The target was a phage protein from Bacteria, and the sequence used here may be a single domain of it. The binder was an antibody Fv, a paired heavy-chain and light-chain variable domain. Structures and outcomes alike were computed, not measured: every effect reported here rests on how a structure prediction model scored the interface.

Target sequence: MSTPKTFRKKPVEIQAMRLVGDNGRIHAVYKWVEENTQGSFDPMAAQIPASGVSIDPATGYMLIATLEGVMQAKPGDWIIRGVQGEFYPCKPDIFEATYDEVSA

Starting design: VH: QVQLQQSGAEVKKPGESLKISCEASGYTFTDYWIGWVRQMPGKGLEWMGIIEPDNGYKRYSPPFQGQVTITADRSITTAYLEWSSLKASDTAMYYCARLPPFGGPAALDPWGQGTLVTVSS VL: DIQMTQSPDSLAVSLGERATINCESSQTLLFELLKRNNLAWYQQKPGQPPKLLISWASTRASGVPDRFSGSGSGTSFTLTISSLQAEDVAVYYCQQSWSDVFTFGQGTRLEIK

Predicted structure:
Amino acid sequence: MSTPKTFRKKPVEIQAMRLVGDNGRIHAVYKWVEENTQGSFDPMAAQIPASGVSIDPATGYMLIATLEGVMQAKPGDWIIRGVQGEFYPCKPDIFEATYDEVSA
Amino acid sequence: QVQLQQSGAEVKKPGESLKISCEASGYTFTDYWIGWVRQMPGKGLEWMGIIEPDNGYKRYSPPFQGQVTITADRSITTAYLEWSSLKASDTAMYYCARLPPFGGPAALDPWGQGTLVTVSS
Amino acid sequence: DIQMTQSPDSLAVSLGERATINCESSQTLLFELLKRNNLAWYQQKPGQPPKLLISWASTRASGVPDRFSGSGSGTSFTLTISSLQAEDVAVYYCQQSWSDVFTFGQGTRLEIK
């Protein structure tokens, strides 16, 4: 029987913006996601696109469409653009444990 | 019944610490934000800051940044407002209030009954 | 910070008459993504906590009498009491929630003339 081999993960960089409860910041994050996905979608529609962004009218939270479904983002969360160009939300404690800011 | 029950009135001296509480009931605590409002004697309403109890996000109004600490304990559905060193100018009525998620009905409902804090030598 | 300015600072209105309170913001309160204005009105009677009257500039809160109405958009908002009752004697506040650093107007004291 083969034994497990040890691997080191290749370093990657991602882009992220923190979502805060300011309408200006929410709008800026919304535009960033919208421009880099299939755009705005109707969260009440029968069919949801493979990528996109919306605002839930009941809660006001941002909604991000992914291939795995619609994900909710709350103020305080980070919005990540992954290495494949996919967008998803990340909780602030997980983000802080996982990523360091790369100095310009 | 949605309720915010605040801790009782406090009489303190300058330099003392204080932590007042706002206990929530009748709803899912992590679905809503809690905010704090100061009203000095005979004055209007002043926004102090908010906490989102699910992810710990908080934001202070600039005059209160570094002056108070807002926290929440999900296990007992309670928010707190804390001073490490009280000043006579902290004498005021302090209200907590529930806020729906930002972007929803952007309004404070309900309000706690208030906690009167008196700081004098 | 978003500045909220109410006018007048105080007013006296006869019972059954119309009271009008204005609120101006230093920037738009319209949230374009939802097409709603992040403006609320509160009533505070002596010795009581504030009570929500209006959210989203014009939506009455549950249990608020029909004589209370809110209007306006952008930077200019109005609270109207169409037929003043004795129990309406209070201080009224507008409040913005466009930013999560909320601000209140300075308050308007309403009295019976």

Residues are numbered sequentially along each chain as shown. The modelled site on the target combined a helical stretch from Asn23 to Tyr30, strand residues including Ile55, Gly60 and Tyr61, and loops carrying Lys74, Pro75 and Lys91.

In the starting design, the heavy chain covered the lysine and proline loops. Its Trp33 lay against target Pro75, Asp54 formed salt bridges with Lys74 and Lys91, and Tyr57 rested on Val20, Pro75 and Gly76. Heavy-chain Asn55 hydrogen-bonded to the backbone of Pro75 and to Asp77, and also touched Pro92. The light chain covered the helix: Phe31 met Asn23 and Ile26, Leu33 met His27, Tyr30 and Ile55, and Leu34 also reached Ile55. Light-chain Trp98 paired backbone to backbone with Asn23, while Asp100 hydrogen-bonded to the backbone of Gly21. This design was the first baseline.

## Heavy-chain W33I

Upon heavy-chain W33I, the complex with the target was predicted to form less readily. The baseline stayed as it was. In CDR-H1, Trp33 had lain against target Pro75; Ile33 could not be placed with confidence. Isoleucine is smaller and has no ring, so with the surrounding loops unchanged it may have filled this spot less well.

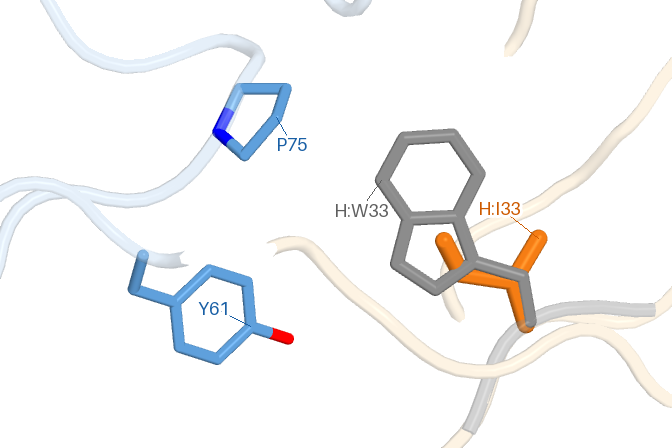
Heavy-chain W33I laid onto the earlier design's pose, with the old side chain in gray, the new one in orange, and target Tyr61 and Pro75 in blue. These views use one predicted model apiece and draw its polar contacts as dashes; some don't hold up in repeat predictions, and the text doesn't count them.

## Heavy-chain D54E/light-chain R36N

Binding to the target after heavy-chain D54E/light-chain R36N: predicted to be reduced, tentatively. The baseline was kept. In CDR-H2, Asp54 had bridged target Lys74 and Lys91, whereas Glu54 held only Lys74. Light-chain Arg36, in CDR-L1, had only grazed Pro57, and Asn36 made no lasting contact. Elsewhere, heavy-chain Asn55 lost Asp77 and light-chain Asp100 lost the Gly21 backbone, while heavy-chain Arg59 came near target Arg25, a like charge. The lost lysine pairing probably mattered, though the two substitutions were not separated.

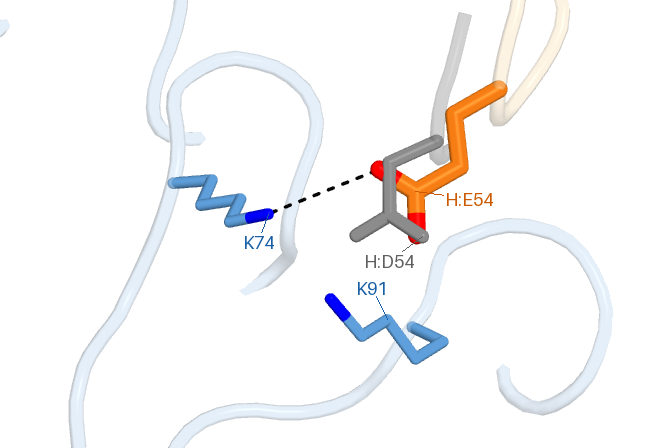
Heavy-chain D54E, with target Lys74 and Lys91.

## Heavy-chain L99I

Looked at heavy-chain L99I today. Predicted call: does nothing to binding. The baseline stayed in place. Residue 99, in CDR-H3, had no lasting target contact as leucine or as isoleucine. Light-chain Trp98 gained a backbone hydrogen bond to target Asn23, while light-chain Leu33 lost its contact with Ile55. Leucine and isoleucine are similar in size and greasiness, which may be why so little changed.

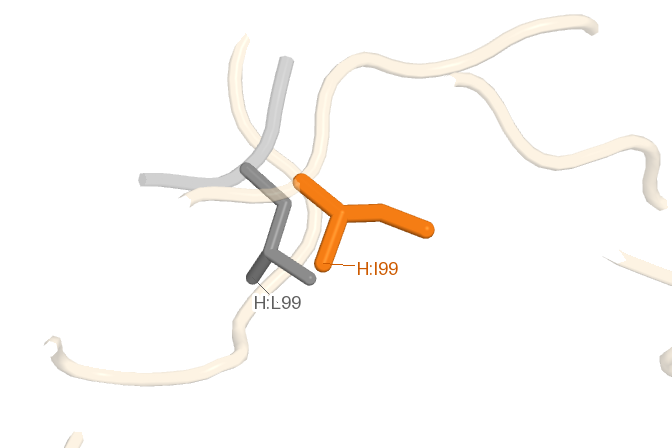
Heavy-chain L99I, with no target residue close enough to be drawn.

## Heavy-chain N55K

Upon heavy-chain N55K, the complex was predicted to form less readily. The baseline was unchanged. Asn55, in CDR-H2, had hydrogen-bonded to the Pro75 backbone and to Asp77 of the target, and had touched Pro92. Lys55 had no reliable placement. A likely reason is charge: the new lysine arrived in a neighborhood that already held target Lys74 and Lys91.

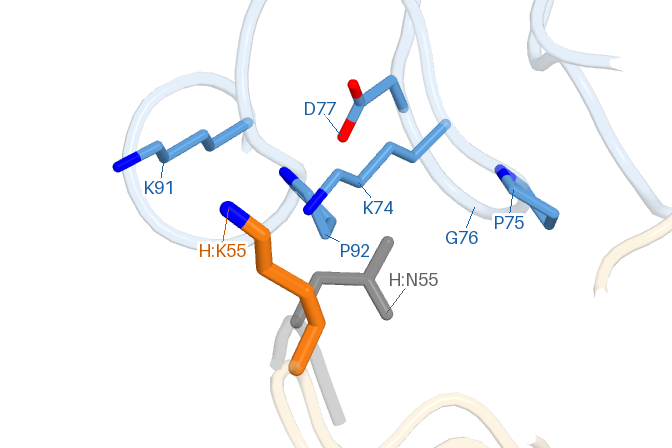
Heavy-chain N55K, with target Lys74, Pro75, Gly76, Asp77, Lys91 and Pro92.

## Heavy-chain G104Y/light-chain F31R

Binding to the target after heavy-chain G104Y/light-chain F31R: predicted to be greatly reduced, tentatively. The baseline held. Heavy-chain Gly104, in CDR-H3, had made no lasting contact, while light-chain Phe31, in CDR-L1, had covered target Asn23 and Ile26. Neither new side chain settled into a dependable position. Replacing a greasy ring with a charged arginine beside Ile26 plausibly hurt, but the bulky tyrosine came in at the same time, so the blame cannot be divided.

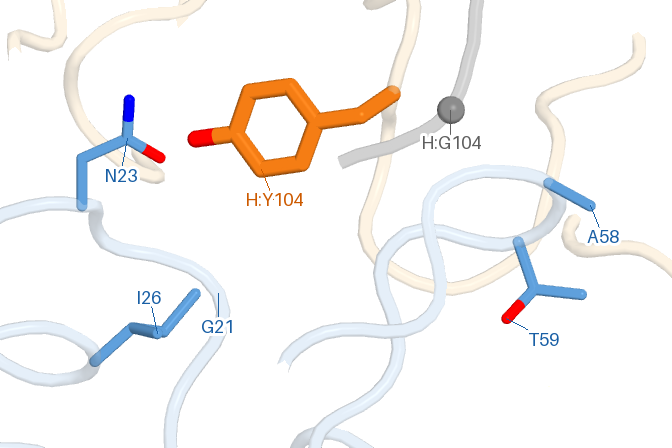
Heavy-chain G104Y laid onto the earlier design's pose, with target Gly21, Asn23, Ile26, Ala58 and Thr59.

## Light-chain N38Q

Looked at light-chain N38Q today. Predicted call: does nothing to binding. The baseline remained. Asn38, in CDR-L1, had skimmed target Asn23, and Gln38 did the same. Both side chains end in the same polar amide, so the slightly longer one probably offered the target much the same chemistry.

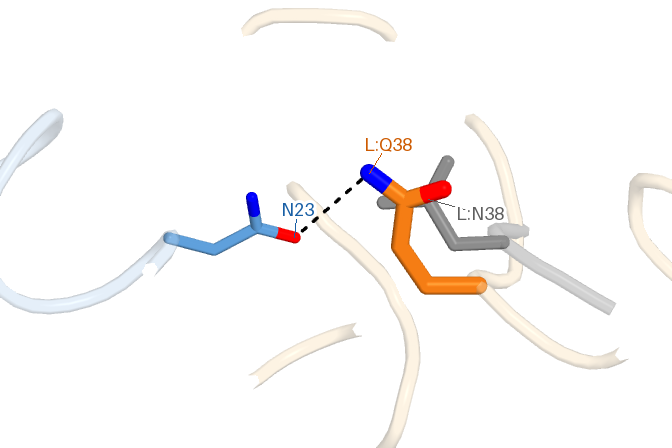
Light-chain N38Q, with target Asn23.

## Heavy-chain Y57E

Upon heavy-chain Y57E, the complex was predicted to form far less readily. The baseline was retained. Tyr57, in CDR-H2, had rested on target Val20, Pro75 and Gly76. Glu57 had no trustworthy placement there. A charged side chain without a ring is a poor match for valine and proline, which probably accounts for much of the loss.

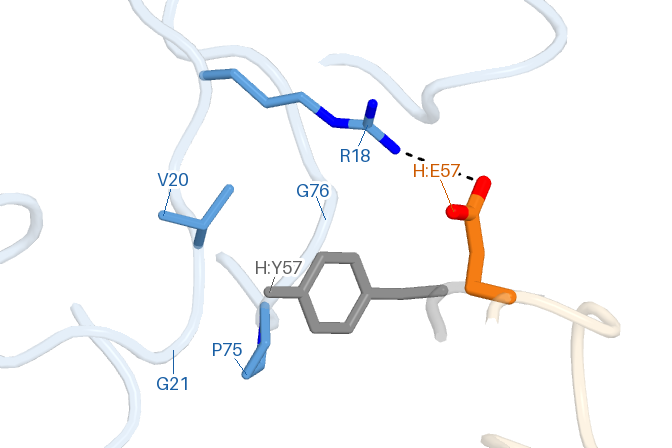
Heavy-chain Y57E, with target Arg18, Val20, Gly21, Pro75 and Gly76.

## Heavy-chain Y57L

Binding to the target after heavy-chain Y57L: predicted to be reduced, tentatively. The baseline stayed put. The same tyrosine, with its contacts to target Val20, Pro75 and Gly76, gave way to a leucine whose position was uncertain. The predicted drop was smaller than with glutamate. Leucine keeps the greasy character but loses the aromatic ring, which suggests that both features were useful here.

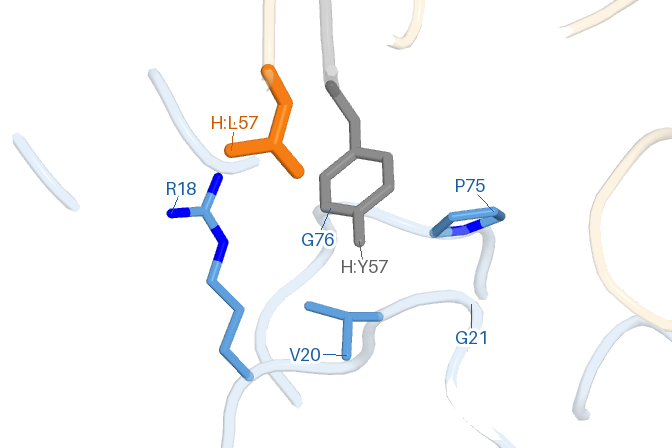
Heavy-chain Y57L, with target Arg18, Val20, Gly21, Pro75 and Gly76.

## Light-chain R36Y

Looked at light-chain R36Y today. Predicted call: reduces binding. The baseline was not replaced. Arg36, in CDR-L1, had made only a slight contact with target Pro57, and Tyr36 could not be positioned reliably. So little was there to lose that the contacts do not explain the drop.

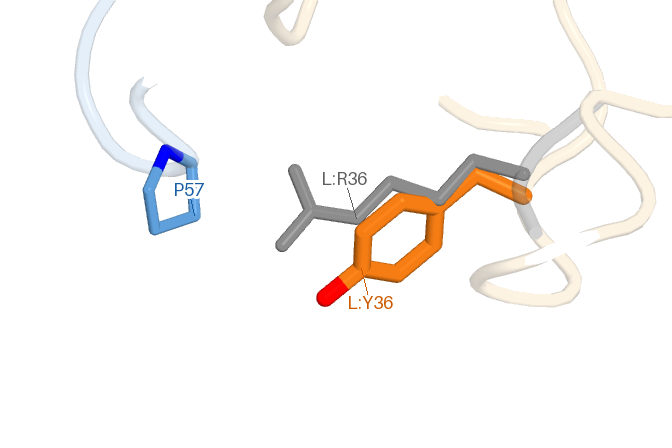
Light-chain R36Y laid onto the earlier design's pose, with target Pro57.

## Light-chain S99G

Upon light-chain S99G, the complex was predicted to form far less readily. The baseline carried on. Ser99, in CDR-L3, had lightly touched target Gly21 and Asp22; the model gave no firm position for Gly99. Glycine removes the polar side chain and makes the backbone more flexible, which may have unsettled the loop between Trp98 and Asp100. The faint original contact alone does not account for so large a loss.

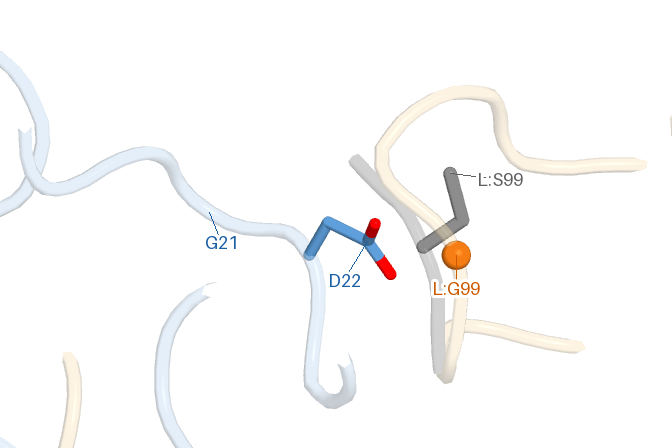
Light-chain S99G laid onto the earlier design's pose, with target Gly21 and Asp22.

## Heavy-chain P101G/light-chain R36K

Binding to the target after heavy-chain P101G/light-chain R36K: predicted to be unchanged, tentatively. The baseline was kept. Pro101, in CDR-H3, had brushed target Thr59 and Tyr61; Gly101 instead paired backbone to backbone with Thr59. Heavy-chain Asp31 also gained a backbone hydrogen bond to Tyr61. Light-chain Lys36 lost the slight touch on Pro57. Proline has no backbone N-H to donate and glycine does, which may have helped the new pairing form, yet no overall gain was predicted.

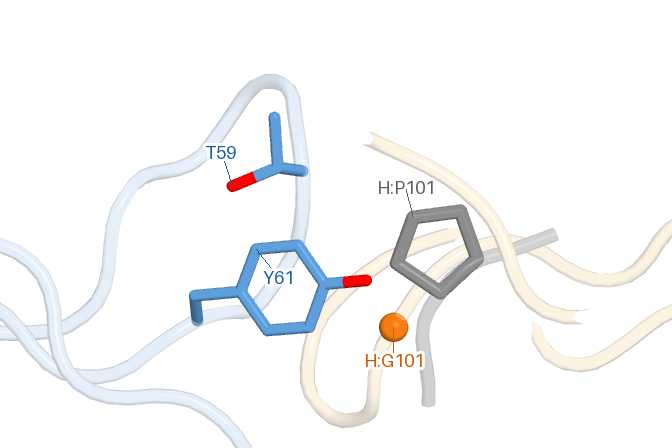
Heavy-chain P101G, with target Thr59 and Tyr61.

## Heavy-chain D54S

Looked at heavy-chain D54S today. Predicted call: reduces binding. The baseline stood. Asp54 had bridged target Lys74 and Lys91, but Ser54 kept no lasting contact, and the whole pose shifted. Heavy-chain Asn55 exchanged the Pro75 backbone and Asp77 for Arg18, and Tyr57 left Gly76. Light-chain Trp98 gained a backbone hydrogen bond to Asn23, while light-chain Asp100 moved close to Asp22, a like charge. Serine is uncharged and cannot form a salt bridge with the lysines, which probably explains part of the decline.

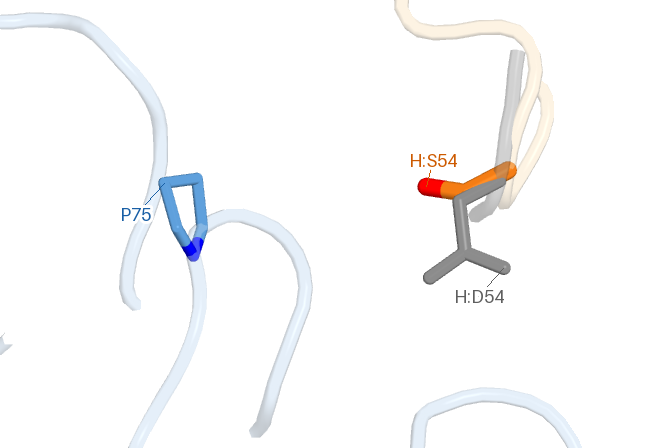
Heavy-chain D54S, with the old binder laid onto the new pose, and target Pro75.

## Heavy-chain F102Y/light-chain F31W

Upon heavy-chain F102Y/light-chain F31W, the complex was predicted to form about as readily. The baseline was left alone. Heavy-chain Phe102, in CDR-H3, had lightly touched target Thr59, Gly60 and Tyr61; in a shifted pose, Tyr102 lay against Leu19, Ile26 and Pro75. Light-chain Trp31 kept Asn23, exchanged Ile26 for His27, and hydrogen-bonded to His27. Heavy-chain Glu52 and Gly103 gained hydrogen bonds to the Gly21 backbone and to Asn23, and Asn55 gained contact with Gly76. Against that, Asp54 lost both lysines and Asn55 lost Asp77. Gains and losses may simply have offset each other.

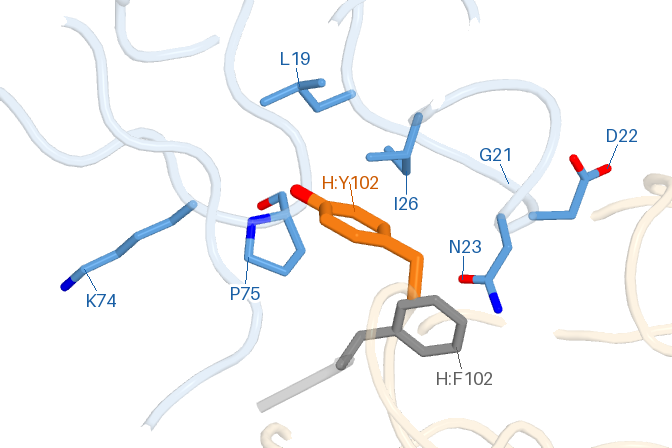
Heavy-chain F102Y, with target Leu19, Gly21, Asp22, Asn23, Ile26, Lys74 and Pro75.

## Heavy-chain W33I/P101G

Binding to the target after heavy-chain W33I/P101G: predicted to be greatly improved, tentatively. This variant became the new baseline. Where Trp33 had met Pro75, Ile33 now lay against target Tyr61. Gly101 paired backbone to backbone with Thr59, in place of proline's light touch. Heavy-chain Asp31 gained contact with Thr59, and Glu52 both touched and hydrogen-bonded to Tyr61. Heavy-chain Tyr57 lost Val20, and light-chain Leu34 lost Ile55. W33I alone had looked worse, and P101G alongside light-chain R36K had looked level, so the gain seems to belong to the pair. The smaller side chains may have let the heavy chain settle closer to Thr59 and Tyr61.

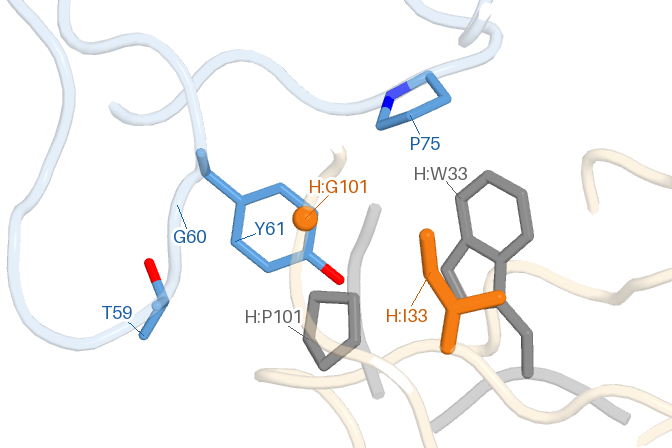
Heavy-chain W33I/P101G, with target Thr59, Gly60, Tyr61 and Pro75.

## Heavy-chain Y32W/light-chain L33Y

Looked at heavy-chain Y32W/light-chain L33Y today. Predicted call: strongly reduces binding. The W33I/P101G baseline was kept. Heavy-chain Tyr32, in CDR-H1, had brushed target Ala58 and Tyr61, and Trp32 held neither. Light-chain Tyr33 kept leucine's contacts with His27, Tyr30 and Ile55 and added a hydrogen bond to His27. Heavy-chain Tyr57 and Phe102 picked up Val20 and Pro75, and light-chain Trp98 gained a backbone hydrogen bond to Asn23. However, heavy-chain Asp31 lost Thr59, and Ile33 and Glu52 lost Tyr61. The bulkier Trp32 may have disturbed its neighbors, though the substitutions were not tested apart.

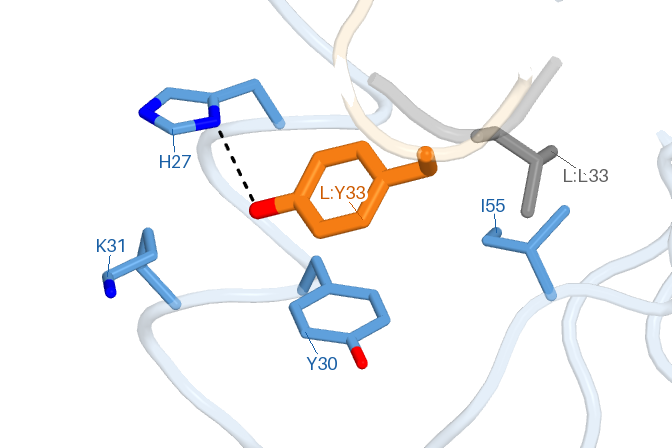
Light-chain L33Y, with the old binder laid onto the new pose, and target His27, Tyr30, Lys31 and Ile55.

## Heavy-chain L99I on the W33I/P101G baseline

Upon heavy-chain L99I, now made alongside Ile33 and Gly101, the complex was predicted to form more readily. This variant became the baseline. Neither Leu99 nor Ile99 had a lasting target contact, and no other contact change was seen. The same substitution had made no difference in the starting design. An indirect effect on the shape of CDR-H3 is possible, but the contacts do not explain the gain.

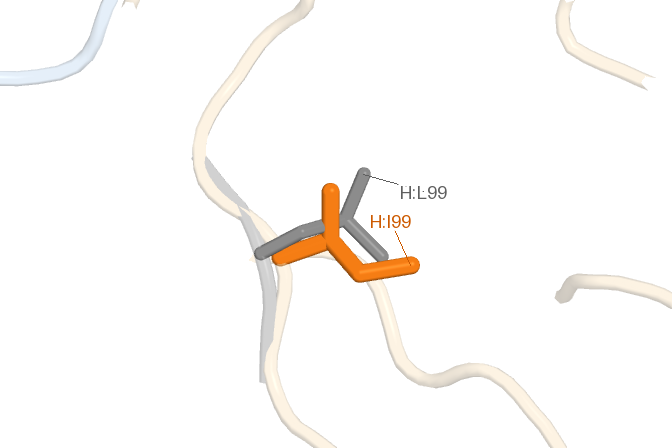
Heavy-chain L99I on the later baseline, with no target residue close enough to be drawn.

## Where the design stood

The best design overall was this last variant, carrying heavy-chain W33I/L99I/P101G, and it was predicted to bind far better than the start.

Final design: VH: QVQLQQSGAEVKKPGESLKISCEASGYTFTDYIIGWVRQMPGKGLEWMGIIEPDNGYKRYSPPFQGQVTITADRSITTAYLEWSSLKASDTAMYYCARIPGFGGPAALDPWGQGTLVTVSS VL: DIQMTQSPDSLAVSLGERATINCESSQTLLFELLKRNNLAWYQQKPGQPPKLLISWASTRASGVPDRFSGSGSGTSFTLTISSLQAEDVAVYYCQQSWSDVFTFGQGTRLEIK

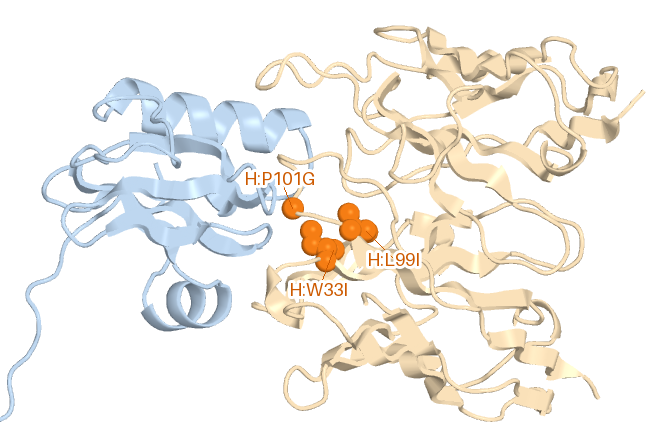
The whole final complex, with the target in pale blue, the binder in pale orange, and the side chains that differ from the start as orange spheres.

## What this target wants from a binder

On the lysine and proline side, the predictions favor a negative charge at heavy-chain 54. Aspartate reached both Lys74 and Lys91, while glutamate (in a pair) and serine both looked worse. One shifted pose did hold level without those bridges, so they may not be indispensable. Heavy-chain 55 suits a small polar side chain such as asparagine, which serves the Pro75 backbone and Asp77; lysine there looked worse. Heavy-chain 57 favors tyrosine against Val20, Pro75 and Gly76. Leucine fell short, and glutamate fell much further.

Around Thr59 and Tyr61, the predictions favor a compact heavy chain: isoleucine at 33 together with glycine at 101, with Glu52 hydrogen-bonding to Tyr61. Isoleucine at 33 without that glycine looked worse. Isoleucine at 99 helped only in this later setting, for reasons the contacts do not show.

Along the helix, light-chain 31 appears to want an aromatic side chain near Asn23. Phenylalanine served, tryptophan held level in a pair, and arginine appeared in a pair that fared far worse. Leucine at light-chain 33 suits His27, Tyr30 and Ile55; tyrosine kept those contacts, but its own effect is unresolved. Light-chain 38 accepts either asparagine or glutamine. Serine is favored over glycine at light-chain 99, where it hydrogen-bonds to Asp22 in the final model. Light-chain Asp100 is a compromise, since it holds Gly21 but sits close to the like-charged Asp22.

The predictions advise against adding positive charge beside the lysines, putting charge where Val20 and Pro75 need a greasy ring, placing tyrosine at light-chain 36, and loosening light-chain 99.